The starting design is an antibody Fv, a pair of heavy-chain and light-chain variable domains, and it has no reliably predicted way of sitting on its target, a SUKH-4 family immunity protein from Nocardia.

Target sequence: MNRVPGWVGKFDPDEIREVWDGKIEPVDGGLVGPGVSADTRRFLTEVGLPTVEVYGISFVRDERLSRRLRHDDREYLVVAEEYDPKFVFAIDVRSDSVFKVYRPSSKYTQFCNSDIAAFTFFFGLLNRDVLGSDGEIIGDAIPTVRTALRERDPAALDTDTQWDALLDDLDTQYRY

Starting design: VH: EVKLHQSGAELVNPGASVKISCKAPGYIFTNSPMEWVKQRPGHGLEWIGEILIPGGDTNYNEKFKDKATFTADTSSNTAYMQLSSLTSDDSAVYYCAKPNWLYWGQGTTVTVSS VL: DIELTQSPSSMYASLGERVTITCKASQDVKKYLNWFQQKPGKSPKTLIYHADKLKDGVPSRFSGSGSGQDYSLIISSLEFEDMGIYYCLQLSDYTTTFGGGTKLELK

In silico complex, binder last:
């Protein structure tokens, strides 16, 4: 196979590791079950998922990676959970895009990022640059994150996406 | 720190309706469901249901589907539960909760007069 | 619906004693189980989430354990302020159910 993963031209693995200050580790390929694209599998096994929680999001690094969530004609690999485990971040295995998904049904599906590399990179930027160590919001960093999203994953800033809603809310909290 | 603030106590007549509010910080409000719970003295806790935000889709406990109605106003970061056709069995403390039940509102006491 | 059975329903314990409260689910809840405390006239206070994770600000004498259908809340050394009713709840499906509670009283 000679194909370069689609995310490599957009996101350097070393850049992602740097954003997480090395708190990102490959997952065991045996934990990742069948049906995942080669691009996504390579990311998970060579770059991996963060080893720390960020903003109430816990990354899935255990046997749950072998499970799939099926809604209608979509199939998802869950890679992170919010505090309420009814909401997850999951890769649509056909498109490689990451969505915030309501686990019980297809009633709620919100686009987050175009691929797992973008997902991990931008939550890393949020963690490093916007979220202070004591819950402080560093609002001056929000425009920089928004600009980086426009440049490197513009779909993530479409109306009513996860990042659109999150960044607007953080900006509101900062200003007031 | 996530803080949920509920509206004050209600004294209402049988057959009437009441609307309880619950306000949450913006990100938490728009990125997780609002859960609603009933607690009567000497009776445990009963899950009434949840409203998904954004979108407004609801998921009700079957026991409460004809009793409770959830709405939300994202511009004020406030969720509402309306209880209809009130009876003495509806006298209780009602709680909202978010996210993953880590934070609970202070409770709203509803008393249905005899 | 997933039924949660707490044991015991009530208990007496002495200051400094190790207390264990159990919660048994009618099916595997995959560690999506929380513990909270409620004192008379007060709103609930979450102690443990995802079976074994301590909420920030909760004293380290509280811990949780378990998997599958069987879960425990442990207080390593009981203190006076630990009196109250302890509940489990599960979040593993699209409904939420609560245990019946365990009333903890000092001897």
């Amino acid at each position: 196979m000679n194909r370069v993963p689609g995310w490599v031209g957009k996101f350097d693995p070393d850049e992602i590791r740097e954003v997480w200050d090395g708190k990102i580790e490959p997952v065991d390929g045996g934990l990742v079950g069948p049906g995942v694209s080669a691009d996504t599998r390579r990311f998970l096994t060579e770059v991996g998922l963060p080893t720390v929680e960020v903003y109430g999001i816990s990354f899935v690094r255990d046997e749950r990676l072998s499970r799939r969530l099926r809604h209608d004609d979509r199939e998802y690999l869950v890679v992170a959970e919010e505090y309420d485990p009814k909401f997850v971040f999951a890769i649509d295995v056909r498109s490689d895009s990451v969505f915030k998904v309501y686990r019980p049904s297809s009633k709620y599906t919100q686009f987050c990022n175009s691929d797992i590399a973008a997902f991990t990179f931008f939550f890393g930027l949020l963690n490093r640059d916007v979220l202070g160590s004591d819950g402080e919001i560093i609002g001056d960093a929000i425009p920089t994150v928004r600009t980086a999203l426009r440049e490197r994953d513009p779909a993530a800033l479409d109306t009513d996406t996860q990042w659109d809603a999150l960044l607007d809310d953080l900006d509101t909290q900062y200003r007031y | 720190e996530v803080k949920l603030h509920q509206s004050g106590a209600e004294l209402v007549n049988p057959g009437a309706s009441v609307k309880i509010s619950c306000k949450a910080p913006g990100y938490i409000f728009t990125n997780s469901p609002m859960e609603w719970v009933k607690q009567r003295p000497g009776h445990g806790l009963e899950w009434i249901g949840e409203i998904l935000i954004p979108g407004g889709d609801t998921n009700y406990n079957e026991k409460f589907k004809d009793k409770a109605t959830f709405t939300a106003d994202t511009s004020s970061n406030t969720a509402y539960m309306q209880l209809s056709s009130l009876t003495s069995d509806d006298s209780a403390v009602y709680y909202c909760a978010k996210p993953n039940w880590l934070y609970w509102g202070q409770g709203t006491t509803v008393t249905v007069s005899s | 619906d997933i039924e949660l059975t707490q044991s015991p329903s009530s208990m007496y314990a002495s200051l400094g004693e190790r207390v264990t409260i159990t919660c048994k689910a009618s099916q595997d809840v995959k560690k999506y189980l929380n513990w909270f405390q409620q004192k008379p006239g007060k709103s609930p206070k979450t102690l443990i989430y995802h079976a074994d994770k301590l909420k920030d600000g909760v004293p380290s004498r509280f811990s949780g354990s378990g998997s599958g259908q069987d879960y425990s809340l442990i207080i390593s050394s009981l203190e006076f302020e630990d009196m109250g009713i302890y509940y489990c709840l599960q979040l593993s499906d699209y409904t939420t159910t609560f245990g019946g509670g365990t009333k903890l009283e000092l001897k």

All structures and binding effects here are computed, and none is measured. Residues are numbered sequentially along each chain, not by an antibody numbering scheme. Each candidate is built on the running best, initially the starting design, and compared with it.

## Candidate 1

Q: What does heavy-chain G26A, in CDR-H1, do to predicted binding?

A: It leaves it about the same. Alanine adds a methyl group and restricts a flexible backbone position, but the Fv has no dependable placement with either residue. The change is not kept.

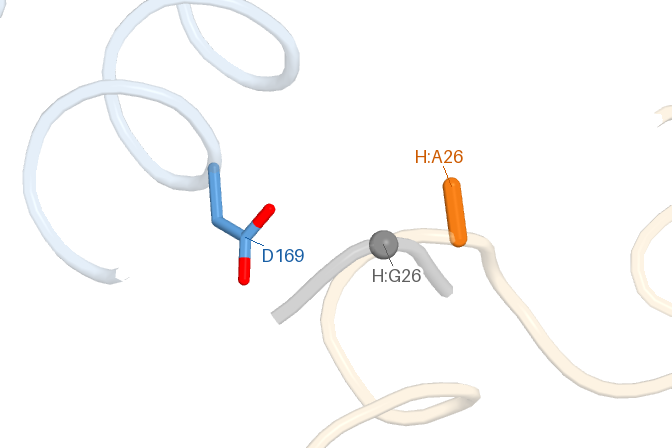
Heavy-chain G26A is shown with target Asp169; in the close-ups, the old side chain is gray, the new one orange and the target's residues blue. Here and below, any dashes link polar atoms that lie close in one sampled model; the text follows the consensus of the predictions, so the two can differ.

## Candidate 2

Q: How does heavy-chain G26A/L52V/L102Y fare together with light-chain Y32D?

A: The candidate ranks lower and is dropped. Besides the alanine in CDR-H1, it shortens a hydrophobic side chain in CDR-H2, adds an aromatic ring in CDR-H3 and trades a ring for an acid in CDR-L1. G26A is neutral alone, which casts suspicion on the others, but without a trustworthy pose none can be singled out.

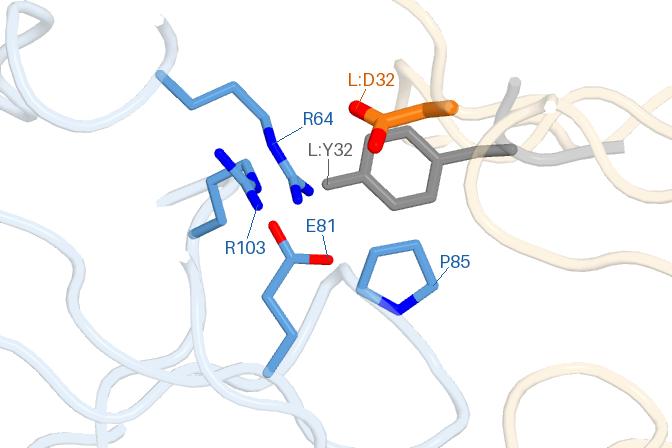
Light-chain Y32D is shown with target Arg64, Glu81, Pro85 and Arg103.

## Candidate 3

Q: Heavy-chain D57G removes an acidic side chain from CDR-H2. What follows?

A: Predicted binding is essentially unchanged. Glycine takes away a negative charge and loosens the loop, yet the binding position stays uncertain. The running best retains heavy-chain Asp57.

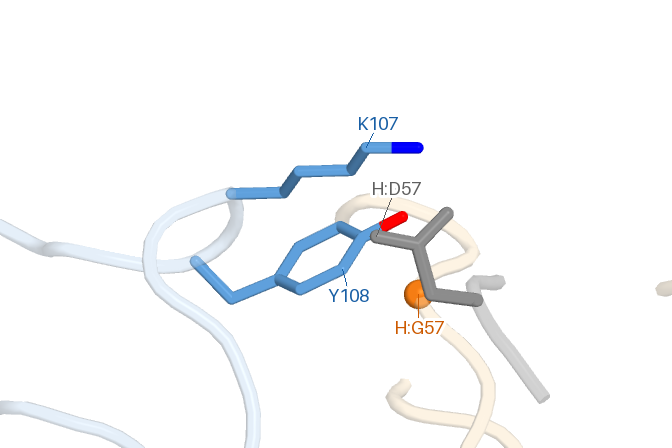
Heavy-chain D57G is shown with target Lys107 and Tyr108.

## Candidate 4

Q: What comes of reversing a charge in CDR-H2 with heavy-chain E50K?

A: A predicted loss. The target is acidic overall, so a lysine might seem attractive, but a charge is useful only where it meets a suitable partner. Neither version docks convincingly, so their contacts cannot explain the result. Heavy-chain Glu50 stays.

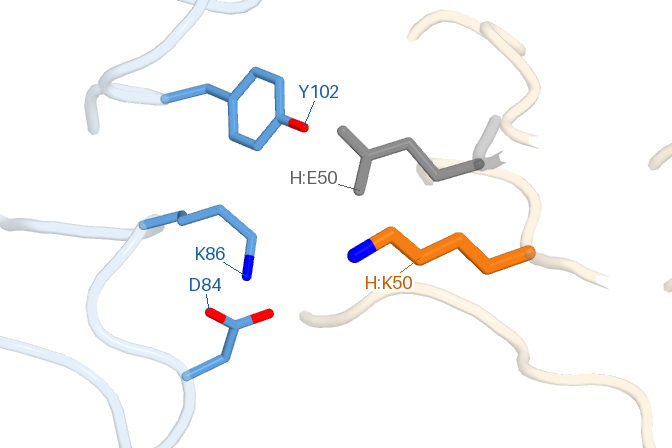
Heavy-chain E50K is shown with target Asp84, Lys86 and Tyr102.

## Candidate 5

Q: Where does light-chain D93S, in CDR-L3, rank?

A: About level with the running best. Serine is small and polar but lacks aspartate's charge. The model still finds no clear placement for the Fv, and the change is set aside.

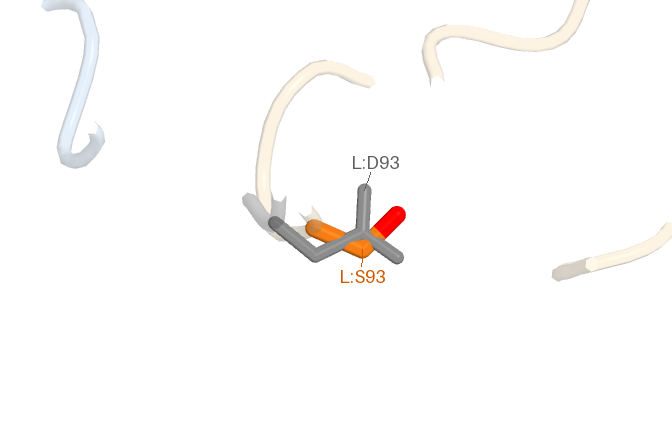
Light-chain D93S is shown with the old binder laid onto the new pose and no target residue near enough to draw.

## Candidate 6

Q: What is the expected effect of light-chain K53R, in CDR-L2?

A: Little or none. Arginine preserves the positive charge and offers more hydrogen-bond donors, but no reliable interface emerges to use them. Light-chain Lys53 remains.

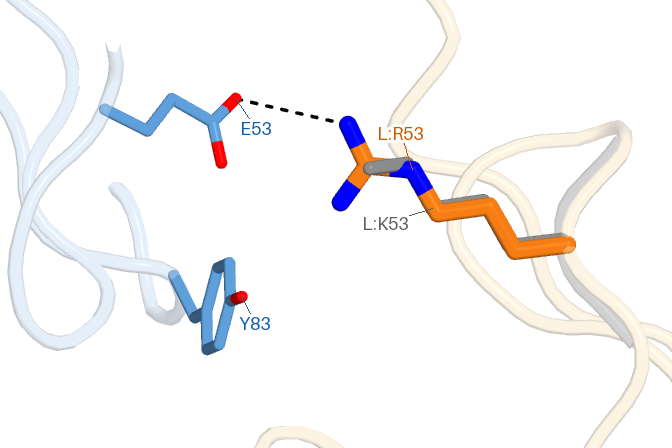
Light-chain K53R is shown with target Glu53 and Tyr83, with the old binder laid onto the new pose.

## Candidate 7

Q: What happens when heavy-chain N31D/D57W is combined with light-chain Y32W/D93N?

A: Predicted binding is weaker. Bulky tryptophans enter CDR-H2 and CDR-L1, while CDR-H1 gains an acid and CDR-L3 loses one. The pose remains unresolved, so the loss cannot be traced to a contact or a single change. None is carried forward.

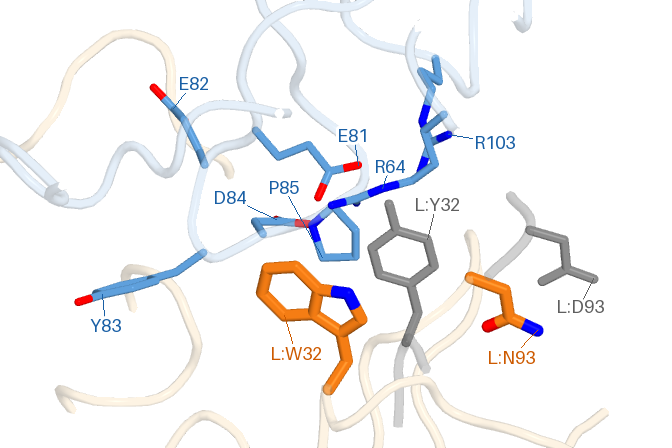
Light-chain Y32W/D93N is shown with target Arg64, Glu81, Glu82, Tyr83, Asp84, Pro85 and Arg103.

## Candidate 8

Q: How does heavy-chain Y27V/E50M/L52W/P54W compare with the running best?

A: It ranks lower. CDR-H1 loses an aromatic ring, and CDR-H2 becomes bulkier and more hydrophobic. Such side chains pay off when they fit a complementary surface, and no credible fit appears here. The individual effects cannot be separated, and the set is discarded.

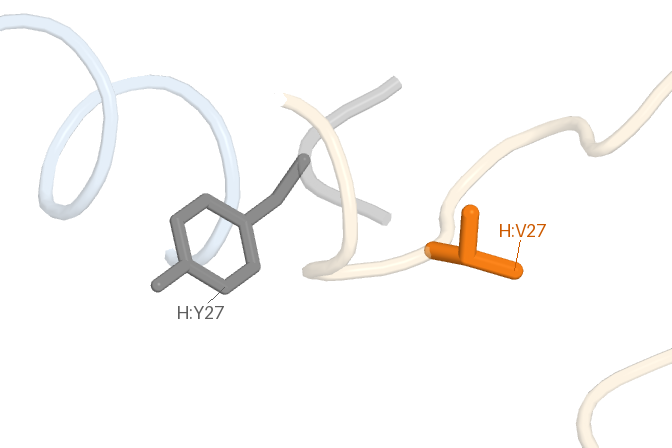
Heavy-chain Y27V is shown with the old binder laid onto the new pose and no target residue within drawing range.

## Candidate 9

Q: Heavy-chain Y27W enlarges an aromatic side chain in CDR-H1. How does the prediction respond?

A: It hardly moves. Tryptophan offers a broader packing surface than tyrosine, but where the Fv binds is just as unclear. The starting design is still the running best.

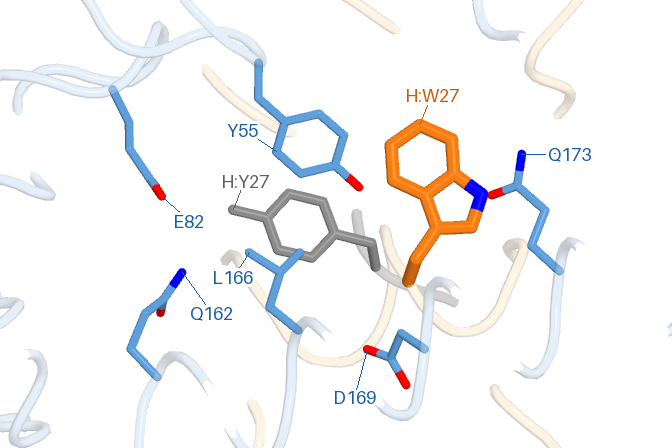
Heavy-chain Y27W is shown with target Tyr55, Glu82, Gln162, Leu166, Asp169 and Gln173.

## Candidate 10

Q: What does heavy-chain F29R, in CDR-H1, do to predicted binding?

A: It brings a large predicted gain and becomes the running best. With heavy-chain Phe29 the Fv has no settled position, whereas with Arg29 it docks against an acidic helix of the target. The arginine forms salt bridges with target Asp164 and Asp168 in that helix and with Asp160 in a nearby loop. It also hydrogen-bonds to the backbone of target Asp164 and packs against Ala165 and Asp168, while its own backbone hydrogen-bonds to target Asp169.

Arginine's broad, positively charged tip can engage several carboxylates at once, which phenylalanine cannot do. That match probably anchors the whole Fv.

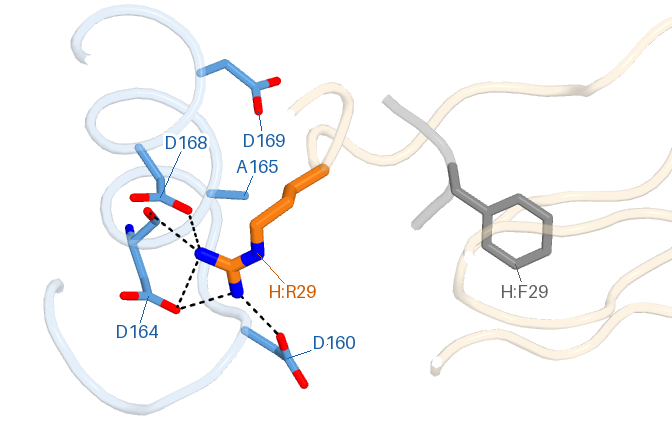
Heavy-chain F29R is shown with target Asp160, Asp164, Ala165, Asp168 and Asp169, with the old binder laid onto the new pose.

## Candidate 11

Q: What is the outcome of heavy-chain P54K, in CDR-H2?

A: The change is expected to enhance affinity and is carried forward. Heavy-chain Pro54 only grazes target Tyr108, while Lys54 reaches target Asp160 and forms a salt bridge. Elsewhere, heavy-chain Pro99 gains packing against target Tyr176, and the backbone of heavy-chain Asn31 loses a hydrogen bond to target Lys100.

The likeliest source of the gain is a long, flexible, positive side chain reaching the edge of the acidic patch that heavy-chain Arg29 already engages.

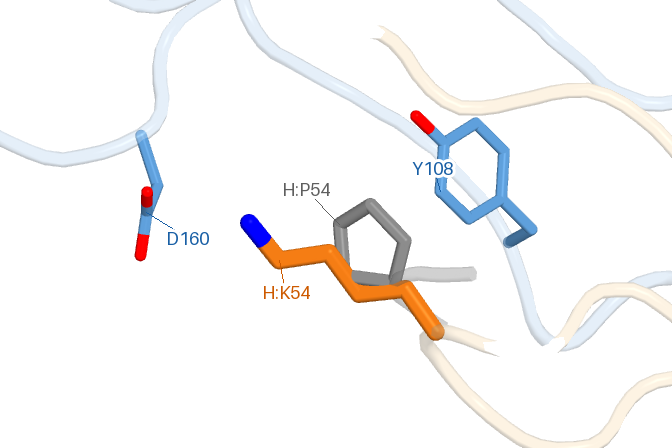
Heavy-chain P54K is shown with target Tyr108 and Asp160.

## Candidate 12

Q: How does heavy-chain L52V, in CDR-H2, fare on its own?

A: Predicted binding is weaker, so leucine stays. Heavy-chain Leu52 rests against the target's Phe87, Tyr102 and Tyr108. Valine still meets Phe87 and Tyr102 but no longer reaches Tyr108. Heavy-chain Leu102 also loses its packing against target Tyr176, although heavy-chain Asn31 recovers its backbone hydrogen bond to target Lys100.

Valine is one carbon shorter and branches closer to the backbone, so it probably covers this aromatic surface less fully.

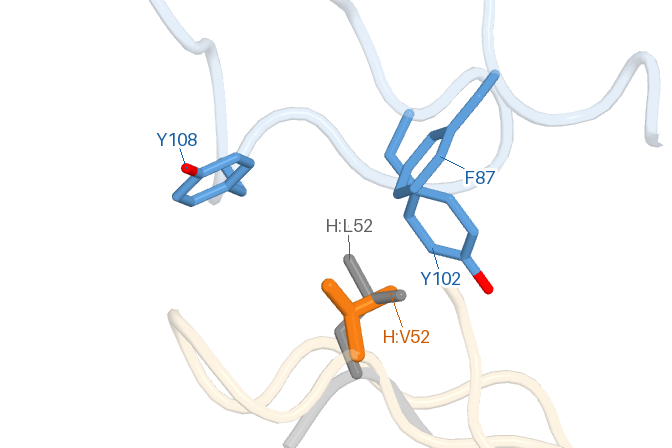
Heavy-chain L52V is shown with target Phe87, Tyr102 and Tyr108.

## Candidate 13

Q: What results from heavy-chain T30S/P33L together with light-chain Y32H/Y94D?

A: The candidate ranks higher and becomes the running best, with all four changes. In CDR-H1, heavy-chain Ser30 preserves threonine's packing against target Ala165 and Leu166 and its hydrogen bonds to Asp169, and adds a backbone hydrogen bond to target Lys100. Heavy-chain Leu33 extends proline's contact with target Phe87 to include Tyr102, as suits a longer hydrophobic side chain.

In CDR-L1, light-chain Tyr32 hydrogen-bonds to target Glu81 and packs against Tyr83 and Pro85. The smaller His32 gives up Glu81 and Pro85, but stays against Tyr83 and hydrogen-bonds to its backbone. In CDR-L3, light-chain Tyr94 lies against target Arg103 and Pro104, whereas Asp94 forms a salt bridge with Arg103.

Target Tyr83 also gains hydrogen bonds from light-chain Asn34 and the backbones of light-chain Leu33 and His50. On the other side of the ledger, heavy-chain Asn31 and Asp57 lose contact with target Tyr108, as does heavy-chain Pro99 with target Tyr176. Fuller packing, the new charge pair and the closer hold on Tyr83 may all contribute, but no change is tested alone, so the credit belongs to the set.

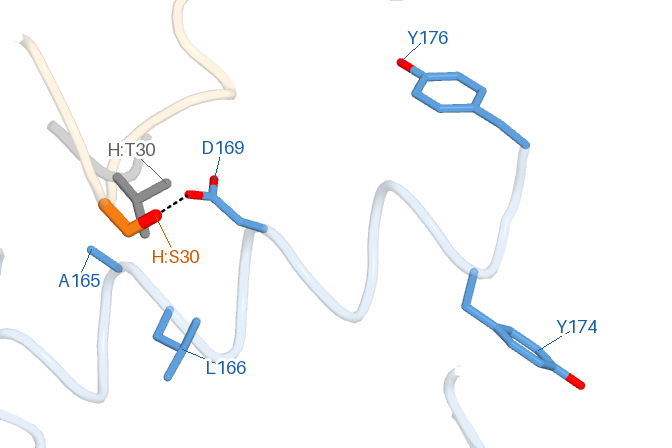
Heavy-chain T30S is shown with target Ala165, Leu166, Asp169, Tyr174 and Tyr176.

## Candidate 14

Q: Heavy-chain Y103N replaces an aromatic ring in CDR-H3 with a small amide. What is the effect?

A: The ranking is about the same, and the change is not adopted. Neither side chain makes lasting contact with the target, which probably explains the tolerance. Light-chain His50 loses a hydrogen bond to target Glu53, with no evident predicted cost.

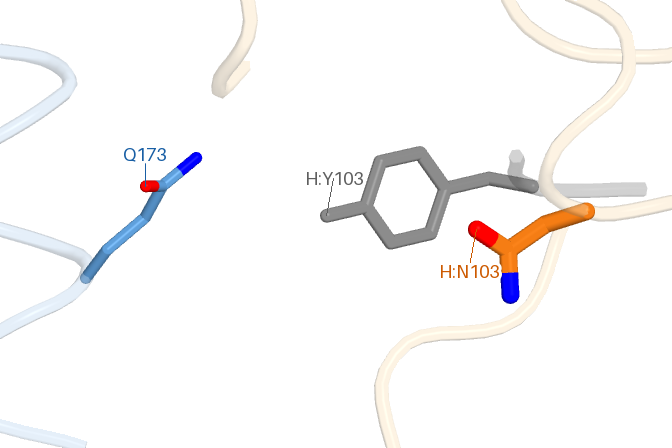
Heavy-chain Y103N is shown with target Gln173.

## Candidate 15

Q: What happens when heavy-chain K54P returns proline to CDR-H2?

A: The reversal is expected to reduce affinity, so lysine is retained. The salt bridge from heavy-chain Lys54 to target Asp160 disappears, and proline makes no persistent contact in its place. Heavy-chain Val2 and Pro99 gain packing against target Tyr174, but apparently not enough to compensate. Together with candidate 11, this favors lysine over proline in two backgrounds and strengthens the inference that the charge pair matters.

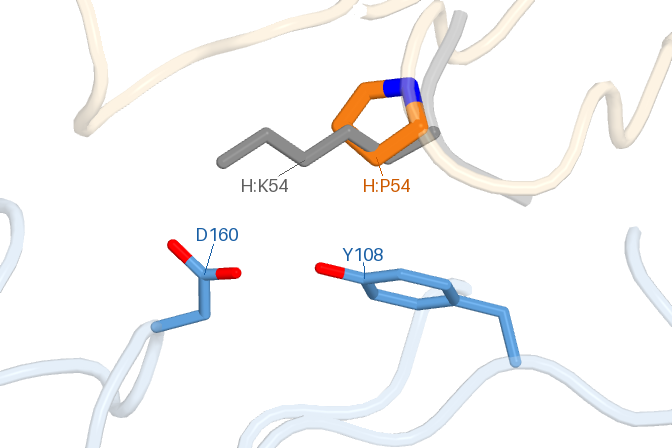
Heavy-chain K54P is shown with target Tyr108 and Asp160.

## The final design

The overall best is candidate 13, which carries heavy-chain F29R/T30S/P33L/P54K and light-chain Y32H/Y94D. It ranks far higher than the starting design, and its interface is predicted with confidence.

Final design: VH: EVKLHQSGAELVNPGASVKISCKAPGYIRSNSLMEWVKQRPGHGLEWIGEILIKGGDTNYNEKFKDKATFTADTSSNTAYMQLSSLTSDDSAVYYCAKPNWLYWGQGTTVTVSS VL: DIELTQSPSSMYASLGERVTITCKASQDVKKHLNWFQQKPGKSPKTLIYHADKLKDGVPSRFSGSGSGQDYSLIISSLEFEDMGIYYCLQLSDDTTTFGGGTKLELK

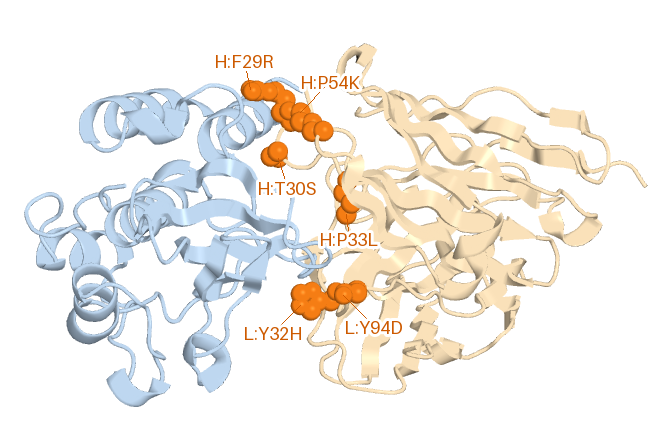
The whole final complex is shown with the target in pale blue, the binder in pale orange and the side chains that differ from the start as orange spheres.

## What this target wants from a binder

Above all, the predictions favor positive charge directed at the target's Asp160, Asp164 and Asp168. Arginine at heavy-chain 29 has the strongest support, followed by lysine at heavy-chain 54. Beside them, a small hydroxyl side chain at heavy-chain 30 hydrogen-bonds to target Asp169, and heavy-chain Tyr27 rests on target Thr172.

The target's aromatic patch of Phe87, Tyr102 and Tyr108 suits hydrophobic side chains with enough reach. Leucine is favored over valine at heavy-chain 52, and leucine at heavy-chain 33 is supported as part of a set. Target Tyr83 takes packing from heavy-chain Asn100 and light-chain Leu91, and both packing and hydrogen bonds around light-chain His32, Asn34 and His50.

Acids fit where they have local partners: light-chain Asp94 with target Arg103, heavy-chain Glu50 with target Lys86, and heavy-chain Asp57 with target Ser105. Heavy-chain Glu35 and Glu50 both lie near target Asp84, a possible repulsion, yet lysine at heavy-chain 50 ranks lower in the starting background.

The predictions therefore argue against adding positive charge indiscriminately, shortening heavy-chain Leu52 or returning heavy-chain 54 to proline. The tryptophan-rich combinations also rank lower, though only in designs lacking a settled pose. What the predictions favor is an arginine anchor on the acidic helix, supported by matched charges and close packing against the target's aromatic rings.